# Designing a minibinder against arsenate reductase ArsC

The target was the bacterial arsenate reductase ArsC.

Target sequence: MAKLLFLCIENANRTQMAEAFAKIYGGDHVEVYSAGINPVEAVNPVAVEAMKELGYDISEQLPTFINELPDVEFDYVVNMGIGYEYTSIPAKNRLEWDLPNPKELDLKEYRKVRDLIEGNVKILVNKLEPAKD

Starting binder sequence: SSEPRKIAKKAFFKYRKRMQSGENPKEVIKELFKELKEKLPEFNDFFDEMEDEFNDLVEKYGDDDSPKFNKKFYQFLGILAKKALRLIKKNQ

Structure prediction before any mutation:
Amino acid sequence: MAKLLFLCIENANRTQMAEAFAKIYGGDHVEVYSAGINPVEAVNPVAVEAMKELGYDISEQLPTFINELPDVEFDYVVNMGIGYEYTSIPAKNRLEWDLPNPKELDLKEYRKVRDLIEGNVKILVNKLEPAKD
Amino acid sequence: SSEPRKIAKKAFFKYRKRMQSGENPKEVIKELFKELKEKLPEFNDFFDEMEDEFNDLVEKYGDDDSPKFNKKFYQFLGILAKKALRLIKKNQ
């Protein structure tokens, strides 16, 4: 089972959507986490709305502090907005996704970022499938 | 008026911030349990079970301020939050 971690500062926007997509597309062969270096109280309501448009409810996801993560080596750590290489968490592979911060964008642009994240997650999870498909 | 999930999320955020500010994790988490039991008494059986696990954690790692010890309390807080929110959702 591959362990995936999505990191940003607040764990409220991009990483929450990435966590959801990774769970949806990865199913039982991935174990998915997200966290922030300075997490906020709740998932951004716009992220909740954007995912609800696709039929997914992420309102129960909780912004998580990086020190709350288990002591494991992740198969992938994906930096989605810390602004510099973050190497304090053990990882076999490190990715930097240069996606716009949607927090200050209108809903139309927010959806575009959501769709970019979905595409990137699908590609990542597909590389991790243990079987042919 | 207030939804149990919102009450729990607000408490977890507040007490995480107190730990981050340098307060003693053992004292902070004890106070977290007191607040959760006061505001969400319908889940007290769960909170009592988790508090027993917390007390075991304190006994196992002793009374020190090492970074390894502090991280164990953050990891416990993360597990508590996820289990609590899952239980609350199941009961809605």

All structures and binding outcomes described here were predicted by computation rather than measured.

## Round 1: F13Y/Q20R

The mutations F13Y/Q20R, both in helix 1 of the binder, were predicted to be tolerated, ranking about level with the starting design. Tyr13 lay against target Val40 and Glu41 just as Phe13 had. Arg20 kept the contact that Gln20 had made with target Phe65, and its longer side chain added hydrogen bonds to target Asn38 and the backbone of Ile37. These extra bonds brought no net gain, and the starting design remained the parent sequence.

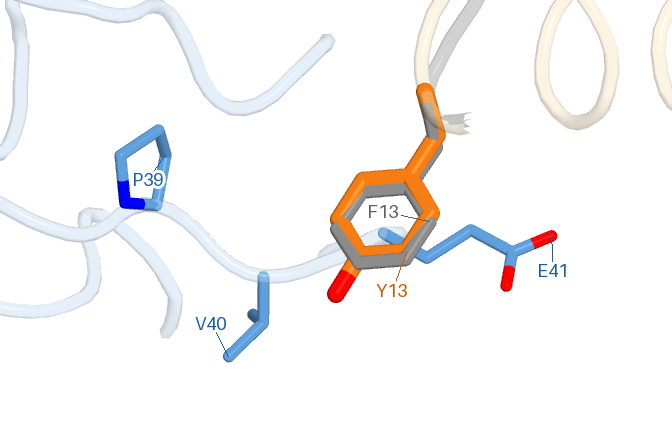
F13Y is shown beside target Pro39, Val40 and Glu41, with the old side chain in gray, the new one in orange and target residues in blue. The close-ups each come from a single predicted structure, whose polar contacts are dashed; a bond that most other predictions lack is treated as absent in the text.

## Round 2: K9Y/L85F

K9Y/L85F was predicted to be severely damaging. In the parent sequence, Lys9 of helix 1 and Leu85 of helix 4 both rested against target Leu62, and Lys9 also hydrogen-bonded to the backbone of target Ser59. The variant could not be placed reliably on the target, so its contacts were unknown. Two rigid aromatic rings may have crowded the space around Leu62, although either alone could have been responsible. Neither mutation was kept.

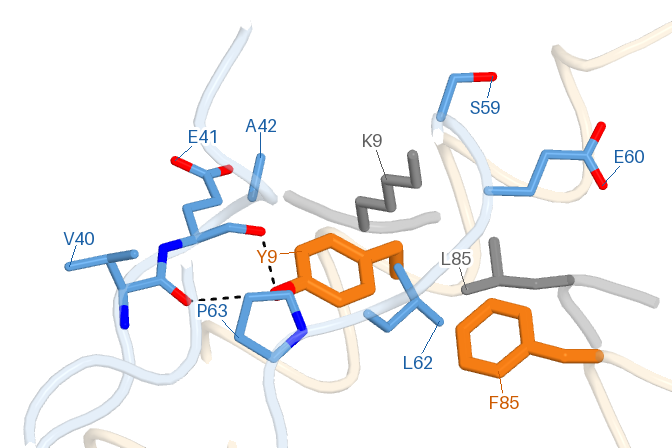
K9Y and L85F are shown with nearby target residues, including Ser59, Glu60 and Leu62.

## Round 3: L85V/K89R

The helix 4 pair L85V/K89R outperformed the parent sequence in silico. The smaller Val85 retained the contact with target Leu62 and also reached target Glu60, while Arg89 leaned on Glu60 as Lys89 had. Elsewhere, binder Arg16 lost contact with target Phe65. A compact side chain at position 85 may have let the helix settle closer to the target loop, but the two mutations were not tested separately. Both entered the parent sequence.

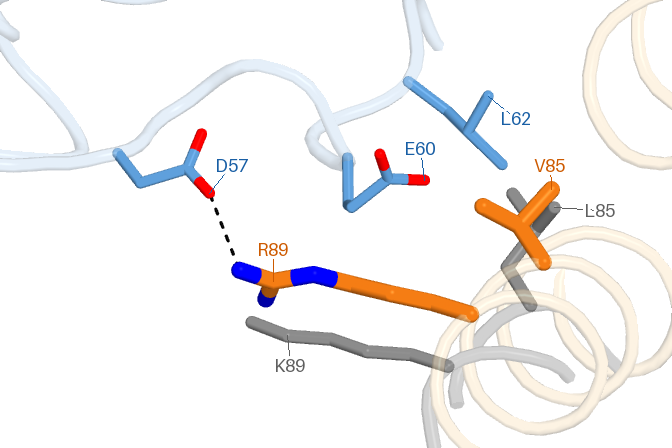
L85V and K89R are shown with target Asp57, Glu60 and Leu62.

## Round 4: R5T/K10R

R5T/K10R, in helix 1, was predicted to strengthen binding. Binder Arg5 had formed a salt bridge with target Glu60, whereas Thr5 made no persistent contact. Binder Lys10 had only grazed target Glu41, but Arg10 lay against it and formed a salt bridge. Binder Arg16 also regained target Phe65 while losing its hydrogen bond to the backbone of target Pro63.

In effect, the binder exchanged one charge pair for another, which suggested that the bridge from position 5 was dispensable. Both mutations were carried forward.

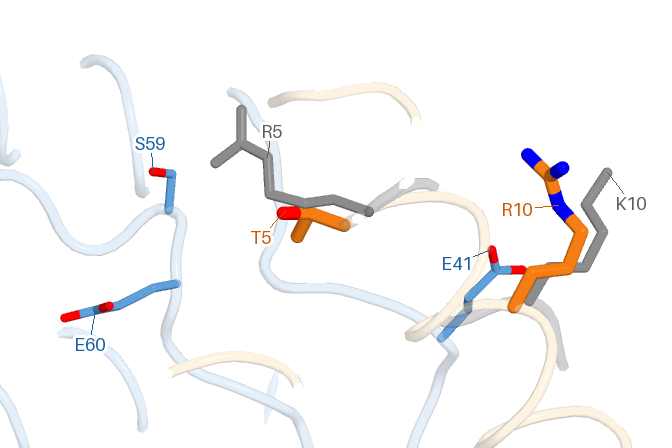
K10R and R5T are shown with target Glu41, Ser59 and Glu60.

## Round 5: Q20R/Y74F/R89K

The triple mutation Q20R/Y74F/R89K was predicted to be advantageous. Arg20 again hydrogen-bonded to target Asn38 and the Ile37 backbone, while binder Lys17 lost its own bond to Asn38. In helix 4, Phe74 covered target Phe65, Asn67 and Glu68 as Tyr74 had, so the hydroxyl seemed unnecessary. Arg89 had by now formed salt bridges with target Asp57 and Glu60; the restored Lys89 gave these up, stayed against Glu60 and hydrogen-bonded to target Ser59. Binder Arg16 traded its Phe65 contact for the bond to the target Pro63 backbone.

No single mutation could be credited, particularly as Q20R had brought no net gain in round 1. All three joined the parent sequence.

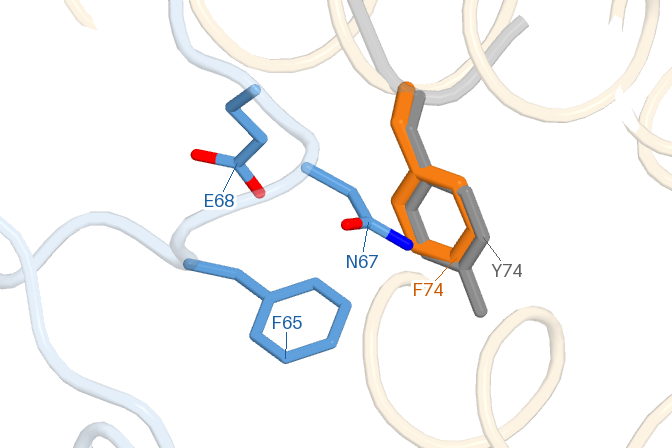
Y74F is shown with target Phe65, Asn67 and Glu68.

## Round 6: F13Y/R20M

With F13Y/R20M, predicted binding was essentially unchanged. Tyr13 once more matched the contacts of Phe13. Met20 stayed against target Phe65 but could not donate hydrogen bonds to target Ile37 and Asn38, and binder Lys17 resumed its bond to Asn38. That substitute bond may have compensated, or the contact with Phe65, shared by glutamine, arginine and methionine, may have mattered more. The parent sequence was retained.

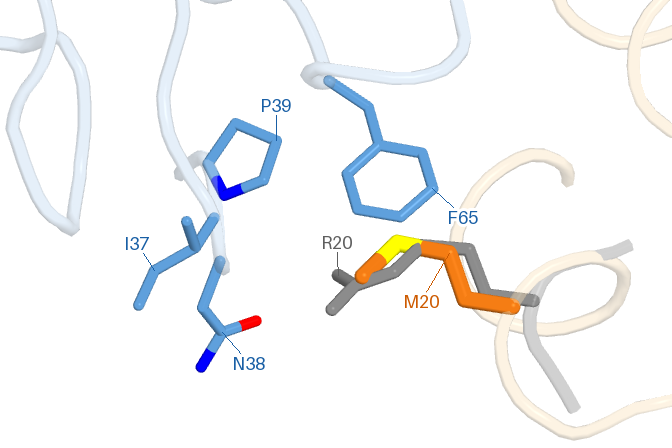
R20M is shown with target Ile37, Asn38, Pro39 and Phe65.

## Round 7: R20D/G78R/V85Y

R20D/G78R/V85Y ranked far worse than the parent sequence and was discarded. No dependable binding arrangement emerged, leaving only the old contacts as a guide. Aspartate at position 20 was short and could not donate the hydrogen bonds that arginine had made to target Ile37 and Asn38. Binder Gly78, which had skimmed target Glu68, might have left no room for an arginine. Tyr85 put a large ring where valine had met target Leu62, recalling round 2. Any of these could have disrupted the interface.

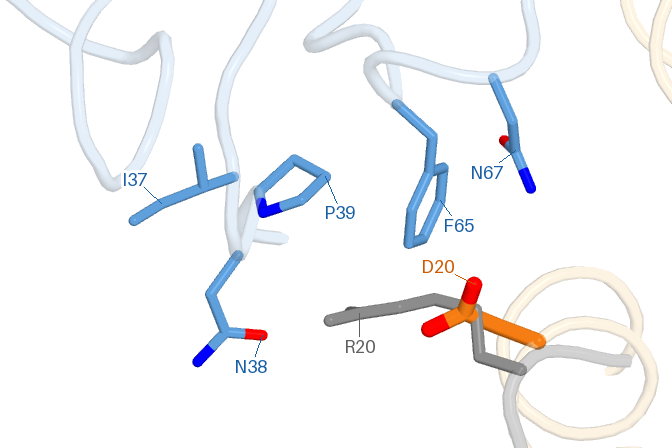
R20D is shown with target Ile37, Asn38, Pro39, Phe65 and Asn67.

## Round 8: F13V/Q75N

F13V/Q75N was predicted to diminish binding sharply. Val13 still touched target Glu41 but no longer reached Val40. In helix 4, Gln75 had rested on target Glu68 and hydrogen-bonded to target Asp71 and the Leu69 backbone. Asn75, one methylene shorter, lost all of this and made only a backbone-to-backbone hydrogen bond with target Asn67.

Binder Arg10 also lost its salt bridge to Glu41, and new bonds from binder Ser1 and Lys9 to target Glu60 did not make up the difference. Both replacements appeared too short for their sites, and neither was adopted.

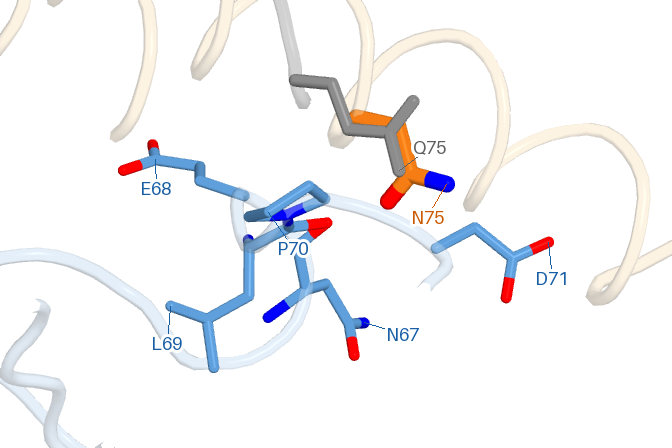
Q75N is shown with the target segment from Asn67 to Asp71.

## Round 9: F13W/Q75E

F13W/Q75E underperformed the parent sequence in silico. Trp13 kept target Val40 and Glu41 and extended to Pro39. Glu75 had the length of glutamine but lacked its hydrogen-bond donor, and it placed a negative charge near target Asp71. The Gln75 bonds disappeared, as did the salt bridge from binder Lys71 to Asp71; that lysine bonded instead to the backbone of target Asn67 and Leu69. Charge repulsion was the likelier explanation, although a cost from tryptophan could not be excluded. The parent sequence stood.

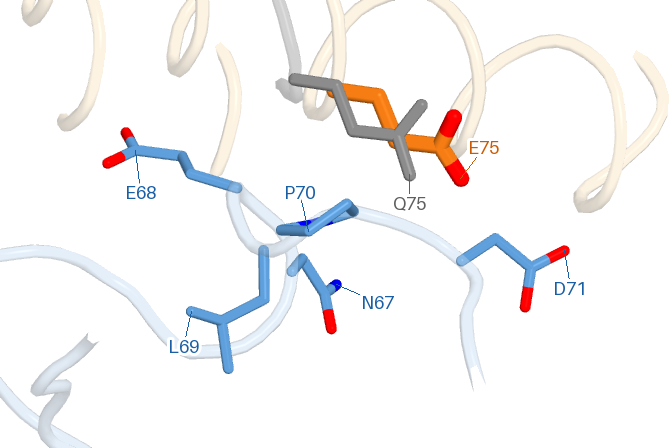
Q75E is shown with target Asn67, Glu68, Leu69, Pro70 and Asp71.

## Round 10: K82I/K89Y

The helix 4 mutations K82I/K89Y were predicted to weaken binding and were not kept. Lys82 had brushed target Leu62 and Thr64, and Ile82 brushed only Leu62. Tyr89 remained against target Glu60 and hydrogen-bonded to Asp57 instead of Ser59, while binder Gln75 lost contact with target Glu68. These modest changes did not clearly explain the result. Removing two positive charges near an acidic surface may have contributed.

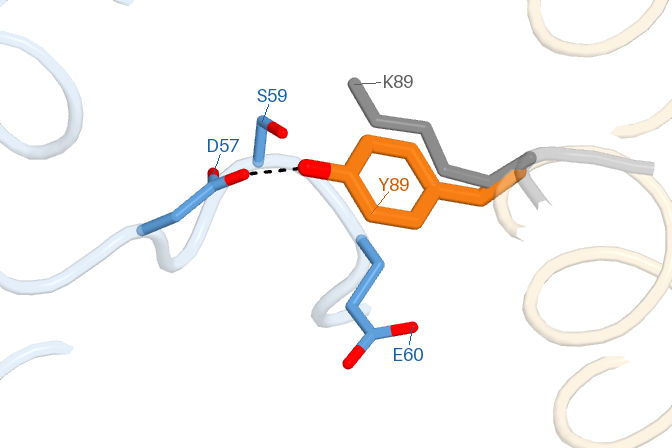
K89Y is shown with target Asp57, Ser59 and Glu60.

## Round 11: R16F/F74Y

A large loss of binding was predicted for R16F/F74Y. Binder Arg16 had touched target Pro39, hydrogen-bonded to the Pro63 backbone and formed a salt bridge with Glu68. Phe16 offered only nonpolar contact with target Pro39 and Phe65. Binder Arg10 also lost target Glu41, and binder Arg20 lost its bond to target Ile37.

Tyr74 preserved the contacts of Phe74 and had been present in earlier parent sequences, so the missing arginine was the more probable cause. The variant was set aside.

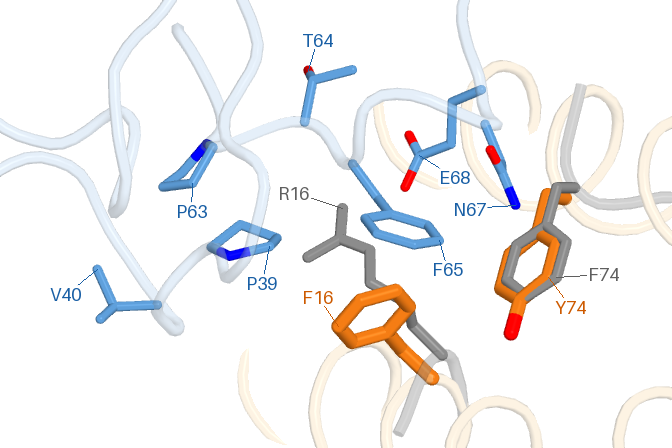
R16F and F74Y are shown with target residues including Pro39, Pro63, Phe65, Asn67 and Glu68.

## Round 12: K9L/R16H/F74Y

K9L/R16H/F74Y ranked far below the parent sequence, which was retained. Leu9 could not make the lysine's hydrogen bond to the target Ser59 backbone and only grazed target Glu41, Ala42 and Leu62. His16 touched target Phe65 and hydrogen-bonded to Glu68, but the salt bridge and the Pro63 bond were gone. Tyr74 kept its usual neighbors, while binder Arg10 and Arg20 suffered the same losses as in round 11. Short, largely uncharged histidine seemed a poor substitute for arginine, although K9L may have shared the blame.

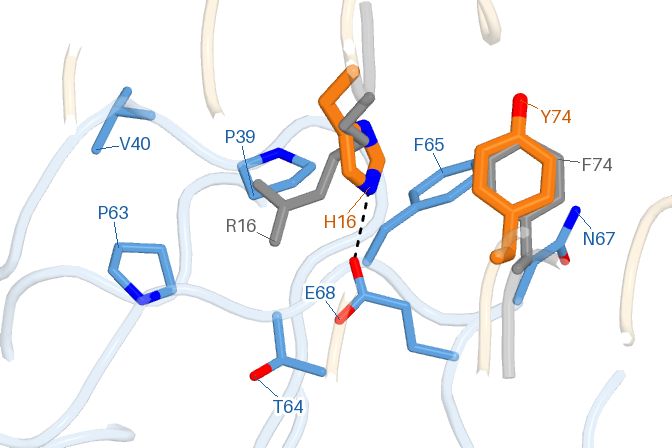
R16H and F74Y are shown with target residues including Pro39, Pro63, Phe65, Asn67 and Glu68.

## Round 13: K17Q/L77F

K17Q/L77F was predicted to boost binding. Binder Lys17 had held no lasting contact in the parent sequence, and Gln17 only skimmed target Pro39, which binder Arg16 ceased to touch. In helix 4, Leu77 had scarcely reached target Glu68, whereas Phe77 lay firmly against it. An aromatic ring can cover the methylene groups of a glutamate, so improved packing was a plausible explanation, though L77F was not tested alone. Both mutations entered the parent sequence.

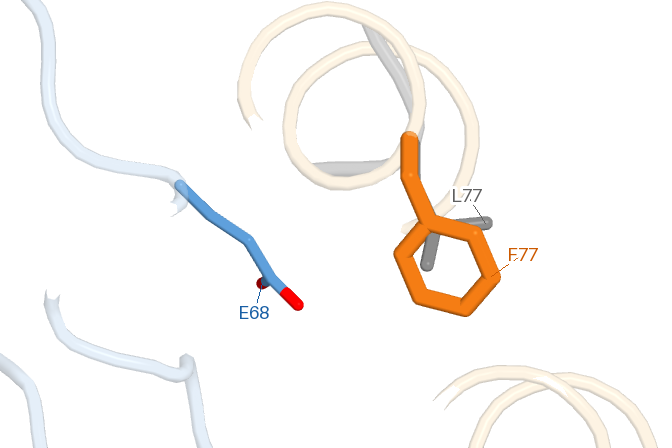
L77F is shown with target Glu68.

## Round 14: F13N/R16Y/V85Y

F13N/R16Y/V85Y was predicted to be highly damaging and was dropped. Its position on the target was too uncertain to assign contacts. Asn13 removed the ring that had covered target Val40 and Glu41, Tyr16 removed the charge paired with target Glu68, and Tyr85 added bulk beside target Glu60 and Leu62. Each resembled a change in an earlier poorly ranked variant, but their effects could not be separated.

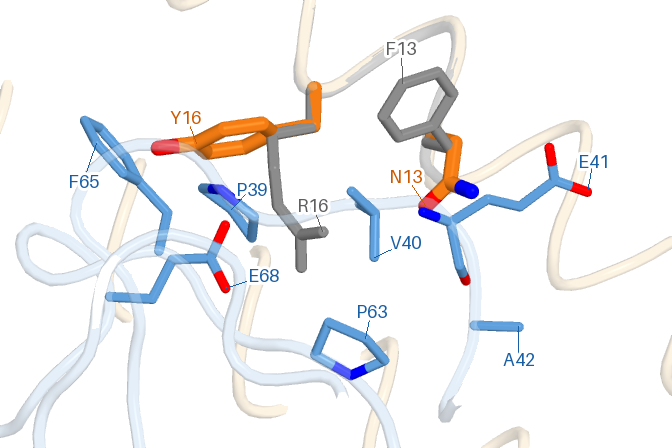
R16Y and F13N, with the variant laid onto the earlier design's pose, are shown with target residues including Val40, Glu41, Pro63, Phe65 and Glu68.

## Round 15: F13M/F74S

F13M/F74S underperformed the parent sequence by a wide margin in silico. Met13 maintained contact with target Val40 and Glu41. Ser74, however, lost target Phe65 and made only glancing contact with Asn67 and Glu68. The surface left uncovered by removing the ring at position 74 was therefore the stronger suspect. Neither mutation was carried forward.

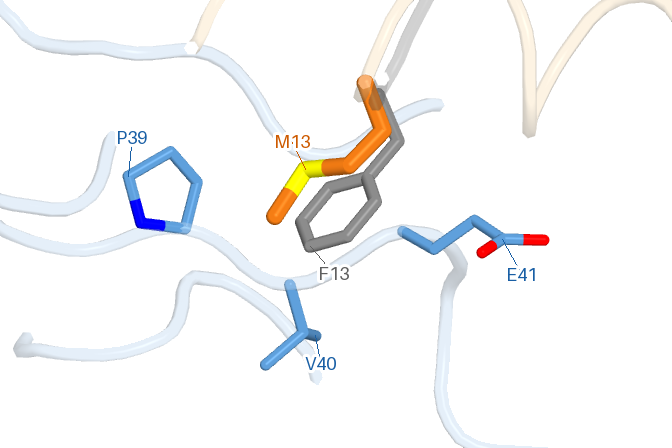
F13M is shown with target Pro39, Val40 and Glu41.

## Round 16: F74R/R86Q

The helix 4 pair F74R/R86Q was predicted to weaken binding. Arg74 touched target Asn67 but lost Phe65 and Glu68, forming no salt bridge despite the nearby acid. Gln86 sat more closely against target Glu60 than Arg86 had, though without its positive charge. Together with round 15, this suggested that position 74 needed a flat aromatic surface. The parent sequence was unchanged.

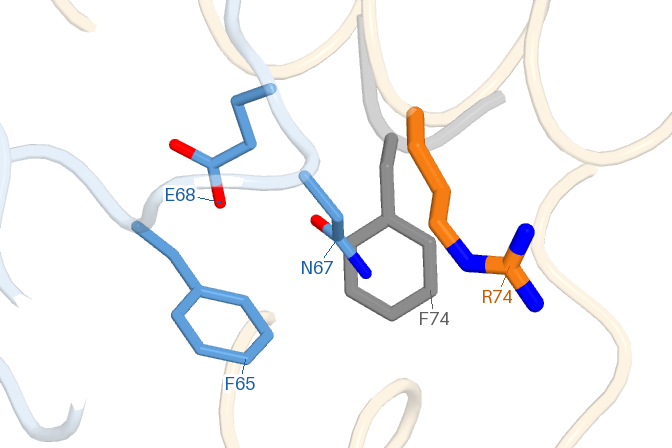
F74R is shown with target Phe65, Asn67 and Glu68.

## The final design

The best design was the parent sequence established in round 13. It carried R5T/K10R/K17Q/Q20R/Y74F/L77F/L85V, with position 89 back at lysine. It ranked far better than the starting design, and its interface was predicted with confidence.

Final binder sequence: SSEPTKIAKRAFFKYRQRMRSGENPKEVIKELFKELKEKLPEFNDFFDEMEDEFNDLVEKYGDDDSPKFNKKFFQFFGILAKKAVRLIKKNQ

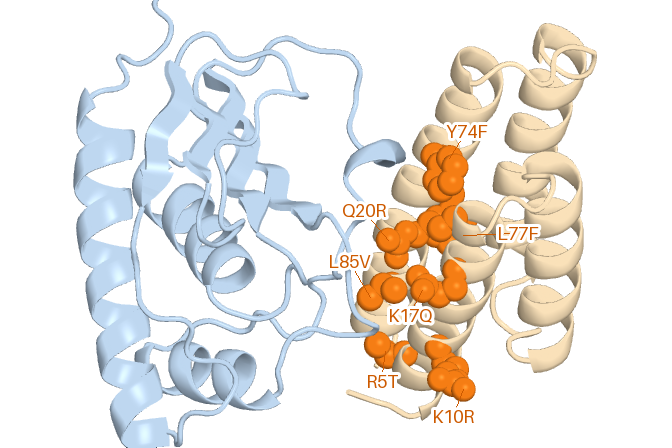
The whole final complex is shown with the target in pale blue, the binder in pale orange and the side chains that differ from the start as orange spheres.

## What the predictions favored against ArsC

Because every round combined mutations, these preferences were inferences. On binder helix 1, the predictions favored Arg16, bridging target Glu68 and the Pro63 backbone, along with Lys9 at target Ser59 and Leu62 and Arg10 paired with target Glu41. Position 13 suited phenylalanine or tyrosine over target Val40 and Glu41. Position 20 accepted arginine or methionine, both long enough to reach target Phe65.

On binder helix 4, they favored an aromatic ring at position 74 over target Phe65, Asn67 and Glu68, with Phe77 also covering Glu68. Gln75 supplied the reach and hydrogen bonding for target Leu69 and Asp71, and binder Lys71 paired with that same aspartate. Compact Val85 fitted beside target Leu62, with Lys82 against target Thr64 and a basic residue at position 89 near target Glu60.

The changes to avoid, judging by the predictions, were replacing Arg16 or Lys9, shrinking position 13, removing the ring at 74, shortening Gln75 or making it acidic, and placing a large aromatic residue at 85.